Mutating a nanobody interface against a DUF1905 domain-containing protein

The starting design was a 122-residue nanobody set against a largely hydrophobic surface on a DUF1905 domain-containing protein from Rhizobiaceae. All structures and binding effects described here were computed rather than measured.

Target sequence: MSATGQVIRFEAEVIRFDGAGGWHAVFLPDDAASEARFFGRPNALGSIAVIVDVNTSSARTSLFPDKQRQSFLLPLNARLRKDAEITAGDRIAVVLTLID

Starting design: QVQLQESGGGLVQAGGSLRLSCAASGTIRKIMMMGWYRQAPGKERELVASIVIPFSTNYADSVKGRFTISRDNAKNTVYLQMNSLKPEDTAVYYCAVGLGLDSLGEKSYAYWGQGTQVTVSS

Predicted starting complex, target first:
Amino acid sequence: MSATGQVIRFEAEVIRFDGAGGWHAVFLPDDAASEARFFGRPNALGSIAVIVDVNTSSARTSLFPDKQRQSFLLPLNARLRKDAEITAGDRIAVVLTLID
Amino acid sequence: QVQLQESGGGLVQAGGSLRLSCAASGTIRKIMMMGWYRQAPGKERELVASIVIPFSTNYADSVKGRFTISRDNAKNTVYLQMNSLKPEDTAVYYCAVGLGLDSLGEKSYAYWGQGTQVTVSS
């Protein structure tokens, strides 16, 4: 696995989406989104692979583009949420490590 | 594994419209993103439009206001309504889906359709 090494830190509010089986995500705030666009290496779909850390929990996932907001959506899988004790409406501190 | 079935391409005069469809089947619970990408001869494949579940839509600047992406969740089908078509829209259009995966690389991350030709004559 080859990583860019860039680390992005931000806080964001956890949003729940009931219509998609109840999954959760955050949107990157503007400065974090700009860092991801500048340093990230998007795949053919425009997504950027990352390692996400919240509290003591870690997971590999992707940033999915949200061009309308000039940002990205970061999904929070169930295991990460359980381990980090995350619920919808929480404001969480997120550390992303960009990987290619 | 996900199977994609595309339809709706063809030949159309400039100013005309086409509607592309792409139905997804198989292991579809983890699809986070569905979209359309196109490749013209001698050019790299580029995003046309995509939906990131549940509501985020993305468009290439060149198609904004002319193309609309939509999804029928009951059928796991994504549509691309293409209006006011121009000769530069001529390309092979590919449907693609992206999974919300926690440990897979790019190759196992996306599934691609076989493509459908759209040709816009002047």

Residues are numbered sequentially along each chain, not by an antibody scheme. In CDR1, the binder's Met32 rested on target Trp23, Phe64 and Pro75, and its Met33 on target Leu45, Phe64 and Pro65. In CDR2, Val52, Ile53, Pro54 and Phe55 together covered the target's aromatic Phe17, Trp23, Phe27 and Phe64, while Ser56 hydrogen-bonded to target Asp66 and Asn58 to the target backbone at Pro65 and Lys67. Binder Tyr37, Ala110 and Trp112 gathered around target Leu45. Each round mutated the running best, which was initially this design.

In the first round, p.Val52Phe/p.Ile53Trp/p.Gly100Phe rendered the binder far less sticky toward the target in the prediction. Binder Val52 had lain against target Phe64 and Ile53 against target Trp23, while Gly100 only grazed target Phe64. The variant could not be placed with confidence. Three added aromatic side chains may have crowded the surface, but none could be blamed individually.

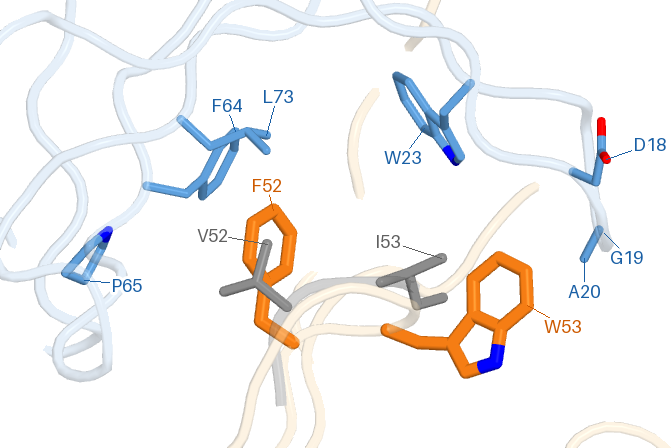
Close-up of p.Val52Phe/p.Ile53Trp near target Trp23, Phe64 and Pro65, with old side chains gray, new ones orange and target residues blue. The close-ups each come from a single predicted structure, whose polar contacts are dashed; only those that persist from model to model count as bonds in the text.

Relative to the running best, p.Met33Ile/p.Gly100Met/p.Leu104Asp strengthened the predicted association, and all three mutations were carried forward. Binder Ile33 kept methionine's contacts with target Leu45, Phe64 and Pro65. In CDR3, Met100 reached target Trp23 and Pro75, although binder Met32 lost Pro75. Binder Leu104 had brushed target Arg60, and Asp104 found no steady partner. The new hydrophobic packing at position 100 was a plausible, though not isolated, source of the gain.

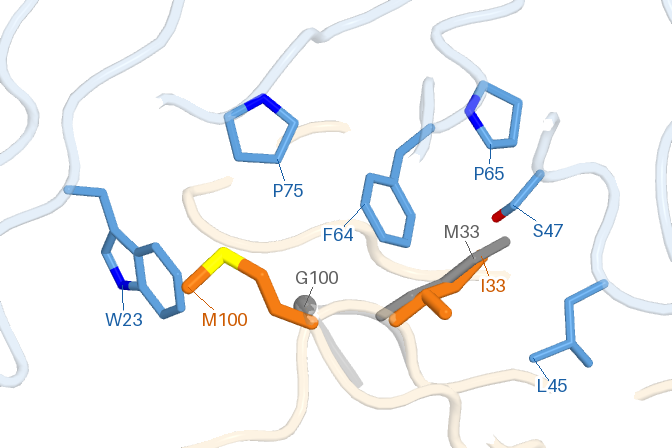
Close-up of p.Met33Ile/p.Gly100Met with target Trp23, Leu45, Phe64, Pro65 and Pro75.

Bearing p.Val52Ile/p.Lys107Arg, the binder was predicted to bind much less strongly, and no reliable pose emerged. Binder Val52 had been in contact with target Phe64 and Pro65, whereas Lys107 had no lasting contact. Both changes were conservative, and the contacts did not explain so large a loss, unless position 52 had little room to spare.

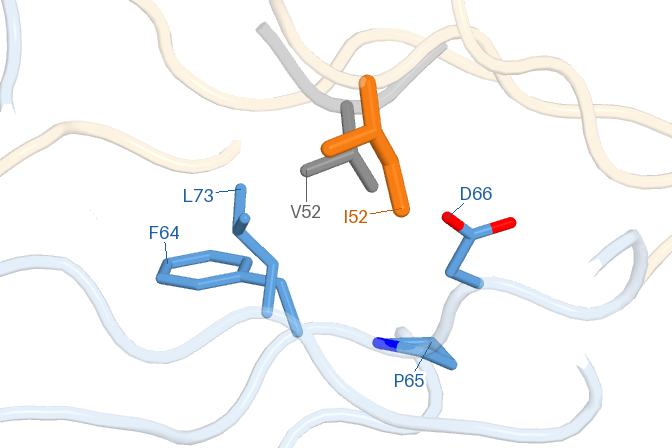
Close-up of p.Val52Ile with target Phe64, Pro65, Asp66 and Leu73.

The pair p.Ser56Arg/p.Val97Thr left the modelled binder far less sticky. Binder Ser56 had hydrogen-bonded to target Asp66, and Val97 had lightly touched target Leu45. Arginine can pair with aspartate, but it is much longer than serine and may not have fitted. With no trustworthy pose, its effect could not be separated from that of the more polar threonine.

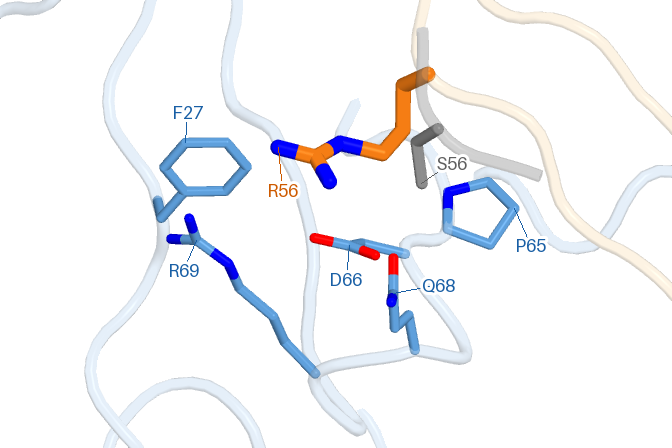
Close-up of p.Ser56Arg with target Asp66, Gln68 and Arg69.

Against the running best, p.Tyr59Met/p.Asp102His greatly weakened the computed association, leaving the binder's placement uncertain. Binder Tyr59 had only skimmed target Lys67, and Asp102 target Asn77. Such marginal contacts offered no explanation for the result.

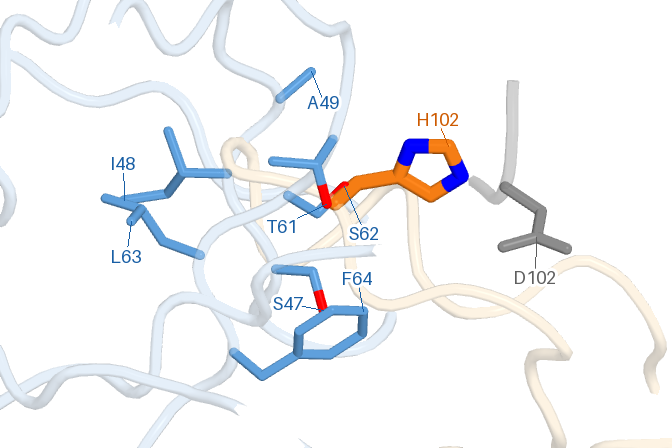
Close-up of p.Asp102His, with the variant laid onto the earlier design's pose, showing target Thr61, Ser62 and Phe64.

With p.Val97Leu/p.Met100Ile, the binder was expected to bind less strongly. Binder Leu97 grazed target Leu45 just as valine had, but Ile100 lost methionine's hold on target Trp23 and Pro75, and binder Ala110 came away from Leu45. The shorter, branched isoleucine probably lacked the reach of methionine, suggesting that hydrophobicity alone was not enough at this position.

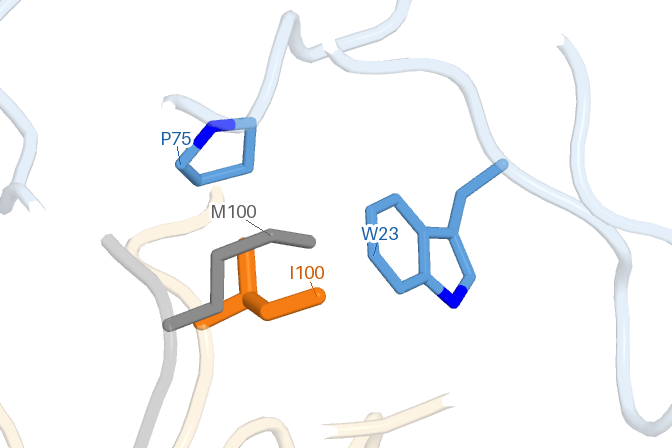
Close-up of p.Met100Ile with target Trp23 and Pro75.

The combination p.Ile53Val/p.Tyr59Lys/p.Asp102Ile made the binder less sticky in the model. Binder Val53 still met target Trp23, and Ile102, like the aspartate, scarcely reached target Asn77. Binder Lys59 turned a faint contact with target Lys67 into a hydrogen bond through its own backbone, and binder Met32 regained target Pro75. These apparent gains left the decline unexplained.

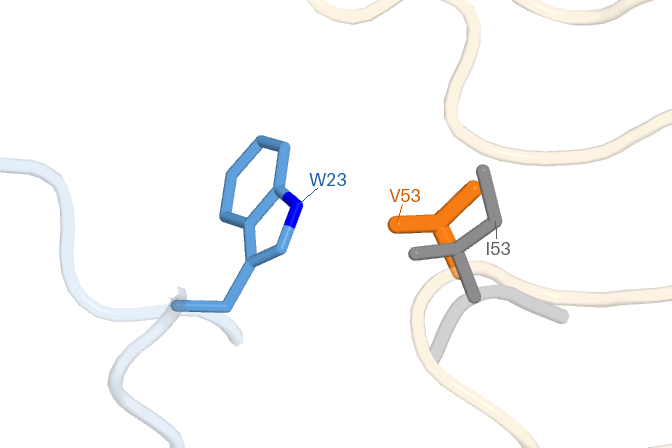
Close-up of p.Ile53Val with target Trp23.

Compared with the running best, p.Ile33Ala sharply weakened the predicted association, and no dependable pose remained. Binder Ile33 had bridged target Leu45, Phe64 and Pro65, which alanine's methyl group could hardly span. Because the mutation stood alone, the loss could be assigned to position 33, most likely through the removal of hydrophobic packing.

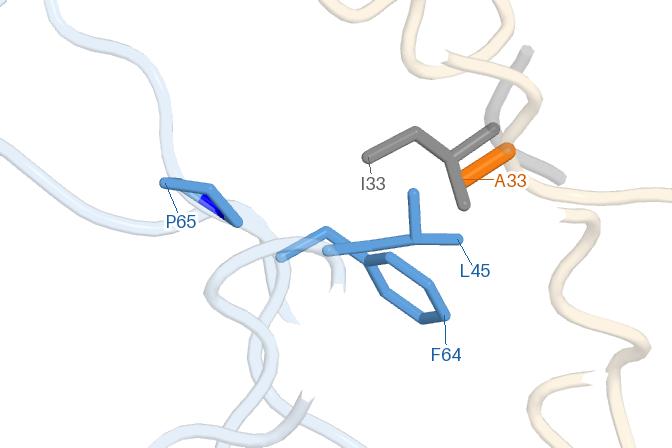
Close-up of p.Ile33Ala with target Leu45, Phe64 and Pro65.

Carrying p.Pro54Ile/p.Phe55Gly, the binder was predicted to bind more strongly and became the running best. Binder Pro54 had touched only target Phe17, whereas Ile54 nestled among target Phe17, Trp23, Phe27 and Leu73. Binder Phe55 had by then no steady contact, and Gly55 merely brushed target Gln68. Elsewhere, binder Lys30 gained contact with target Trp23 and a hydrogen bond to the backbone of target Ala20, and binder Met32 recovered target Pro75, while binder Asn58 lost its bonds to the target backbone. Isoleucine appeared to suit this aromatic cluster, perhaps helped by a more flexible loop.

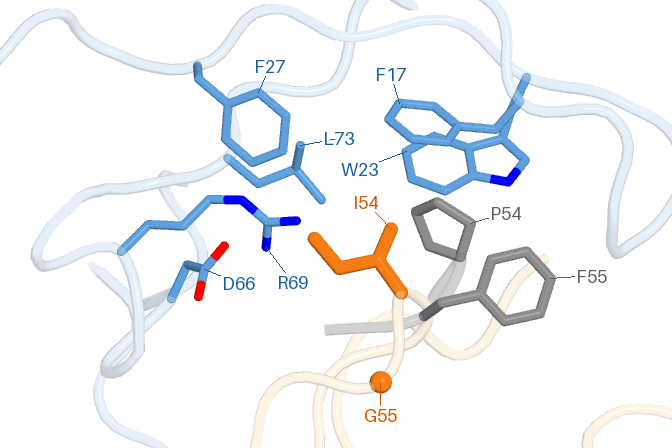
Close-up of p.Pro54Ile/p.Phe55Gly with target Phe17, Trp23, Phe27 and Leu73.

The mutations p.Ile54Gly/p.Gly98Ala rendered the modelled binder less sticky. Binder Gly54 gave up the whole cluster, save a faint touch on target Trp23. Binder Ala98 sat more firmly on target Leu45 than glycine had, binder Ile53 and Asn73 reached target Ala20, and binder Ser56 bonded to the backbone of target Gln68. These additions apparently could not replace the isoleucine side chain.

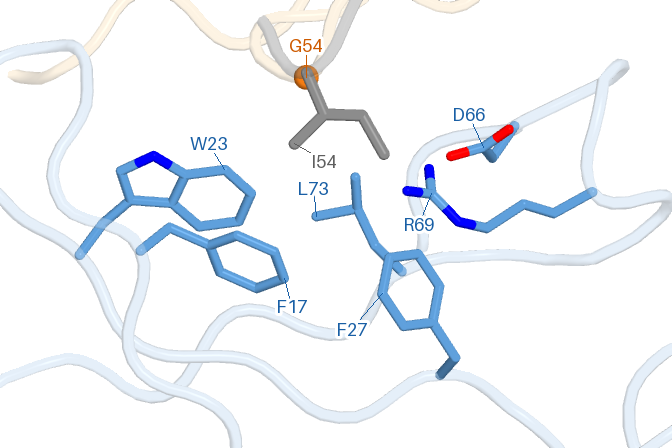
Close-up of p.Ile54Gly with target Phe17, Trp23, Phe27 and Leu73.

Relative to the running best, p.Ser56Asp/p.Gly105Lys severely weakened the computed association and gave no credible pose. Binder Ser56 had hydrogen-bonded to target Asp66 and Gln68, so the aspartate probably brought two negative charges together. Binder Gly105 had lain at the fringe of target Arg60, where lysine could likewise have met its own charge. Either repulsion might have contributed.

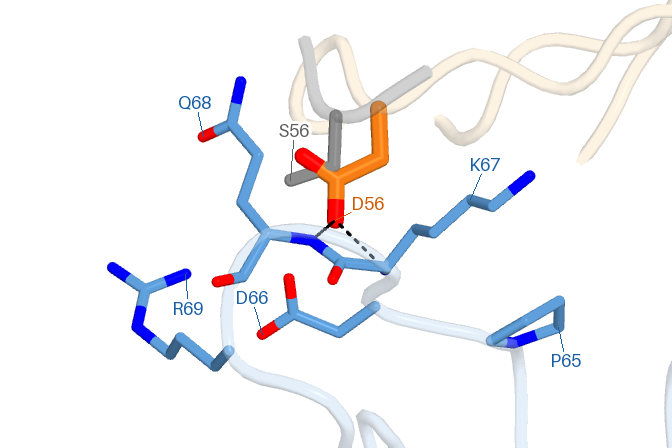
Close-up of p.Ser56Asp with target Asp66, Lys67, Gln68 and Arg69.

Bearing p.Ile33Phe/p.Leu99Phe/p.Gly105Tyr, the binder was expected to bind far less strongly, and its position could not be settled. Binder Ile33 had fitted against target Leu45, Phe64 and Pro65, while Leu99 only grazed target Phe64 and Gly105 target Arg60. A rigid ring may have been too bulky at position 33, although the other rings were possible causes too.

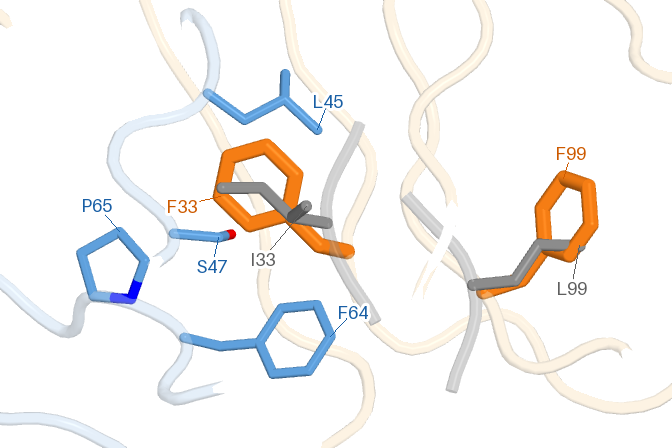
Close-up of p.Ile33Phe/p.Leu99Phe with target Leu45, Phe64 and Pro65.

In the prediction, p.Val52Trp/p.Thr57Tyr/p.Tyr109Thr made the binder much less sticky. Binder Val52 had by this stage only skimmed target Pro65 and Leu73. Trp52 pressed onto target Phe64 and Pro65, but binder Ile33 lost Phe64 and binder Ser56 no longer lay snugly against target Asp66. Binder positions 57 and 109 remained peripheral, near target Lys67 and Ser62 respectively. Tryptophan seemed to win its contacts by displacing its neighbours, consistent with the earlier enlargements of position 52.

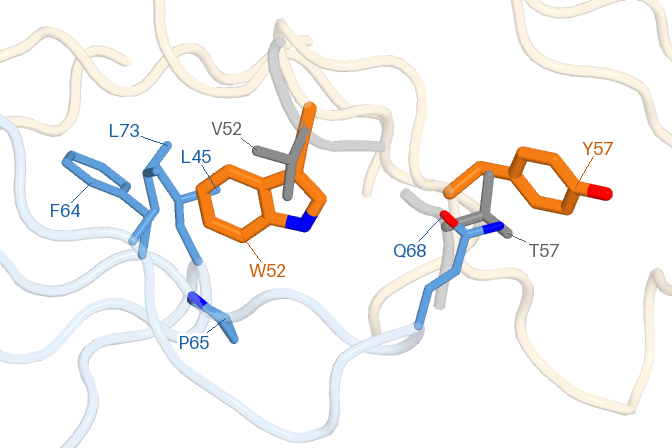
Close-up of p.Val52Trp/p.Thr57Tyr with target Leu45, Phe64, Pro65 and Gln68.

Against the running best, p.Ala110Pro greatly strengthened the predicted association and was retained. Binder Ala110 had rested on target Leu45; Pro110 kept that contact and added target Asn43, although binder Tyr37 lost its packing on Leu45. The gain belonged to this lone mutation. The proline ring probably covered more of the target loop, and it may also have stiffened the end of CDR3.

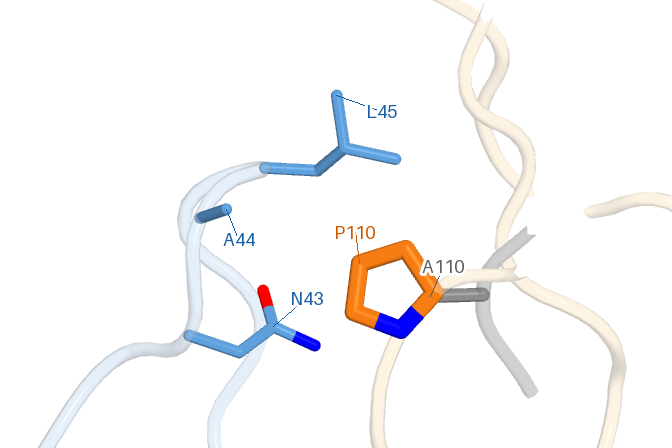
Close-up of p.Ala110Pro with target Asn43, Ala44 and Leu45.

With p.Ile33Val/p.Ser56Arg/p.Tyr109Leu, the binder was computed to bind much less strongly. The smaller binder Val33 held target Leu45 and Phe64 but lost Pro65. Binder Arg56 formed a salt bridge with target Asp66 and, like serine, bonded to target Gln68, yet it also approached the positively charged target Arg69. Binder Leu109, like tyrosine, hardly touched target Asn43. Thinner packing and charge repulsion may have outweighed the salt bridge.

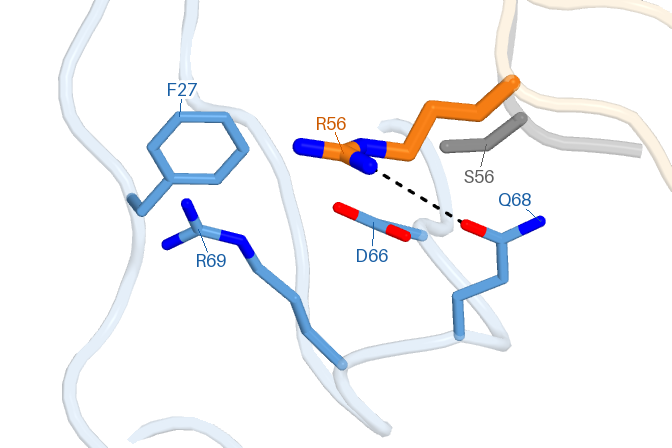
Close-up of p.Ser56Arg with target Asp66, Gln68 and Arg69.

The pair p.Lys30Ile/p.Tyr109Glu rendered the binder stickier in the model and was kept. Binder Ile30 surrendered lysine's packing and hydrogen bond at target Ala20 but stayed on target Trp23, while binder Met32 gained target Leu73. Binder Glu109 remained as marginal to target Asn43 as tyrosine had been. An uncharged side chain may have suited the tryptophan better, but the contacts did not show which mutation helped.

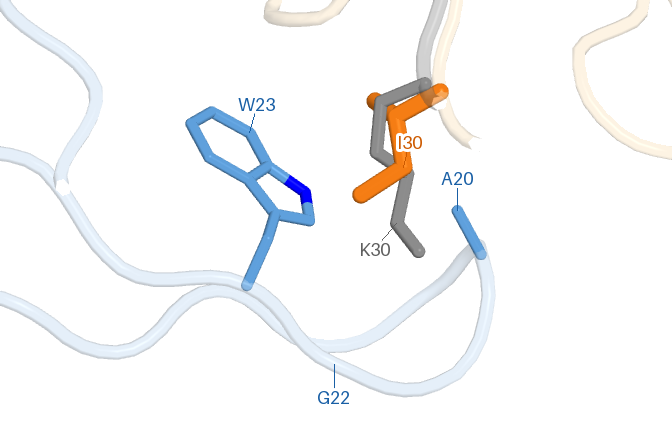
Close-up of p.Lys30Ile with target Ala20, Gly22 and Trp23.

This variant was the best design overall, with a confidently modelled interface and far stronger predicted binding than the start. It carried p.Lys30Ile/p.Met33Ile/p.Pro54Ile/p.Phe55Gly/p.Gly100Met/p.Leu104Asp/p.Tyr109Glu/p.Ala110Pro. In its complex, CDR3 also made polar contacts: binder Asp104 formed a salt bridge with target Arg79, and the backbones of binder Leu101, Glu106 and Ser108 bonded to target Asn77, Arg60 and Asn43, respectively.

Final design: QVQLQESGGGLVQAGGSLRLSCAASGTIRIIMIMGWYRQAPGKERELVASIVIIGSTNYADSVKGRFTISRDNAKNTVYLQMNSLKPEDTAVYYCAVGLMLDSDGEKSEPYWGQGTQVTVSS

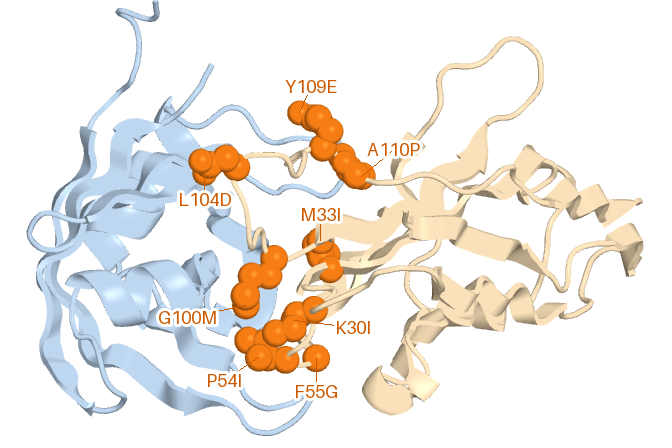
The whole final complex, with the target pale blue, the binder pale orange and side chains that differ from the start shown as orange spheres.

Taken together, the predictions favored medium-sized, non-aromatic hydrophobic side chains against this target's aromatic surface. Binder position 33 was best served by isoleucine spanning target Leu45, Phe64 and Pro65, position 54 by isoleucine among target Phe17, Trp23, Phe27 and Leu73, and position 100 by a long methionine reaching target Trp23 and Pro75. Binder Ile30, Met32 and Ile53 completed the cover of target Trp23. Proline was preferred at binder position 110, against target Asn43 and Leu45, and a small, neutral serine at position 56, beside target Asp66. Only the preferences at positions 33 and 110 had support from single mutations; the rest were inferred from combinations. The predictions argued against shortening binder residues 33, 54 or 100, enlarging its Val52, placing either charge at its position 56, or crowding the interface with further aromatic rings.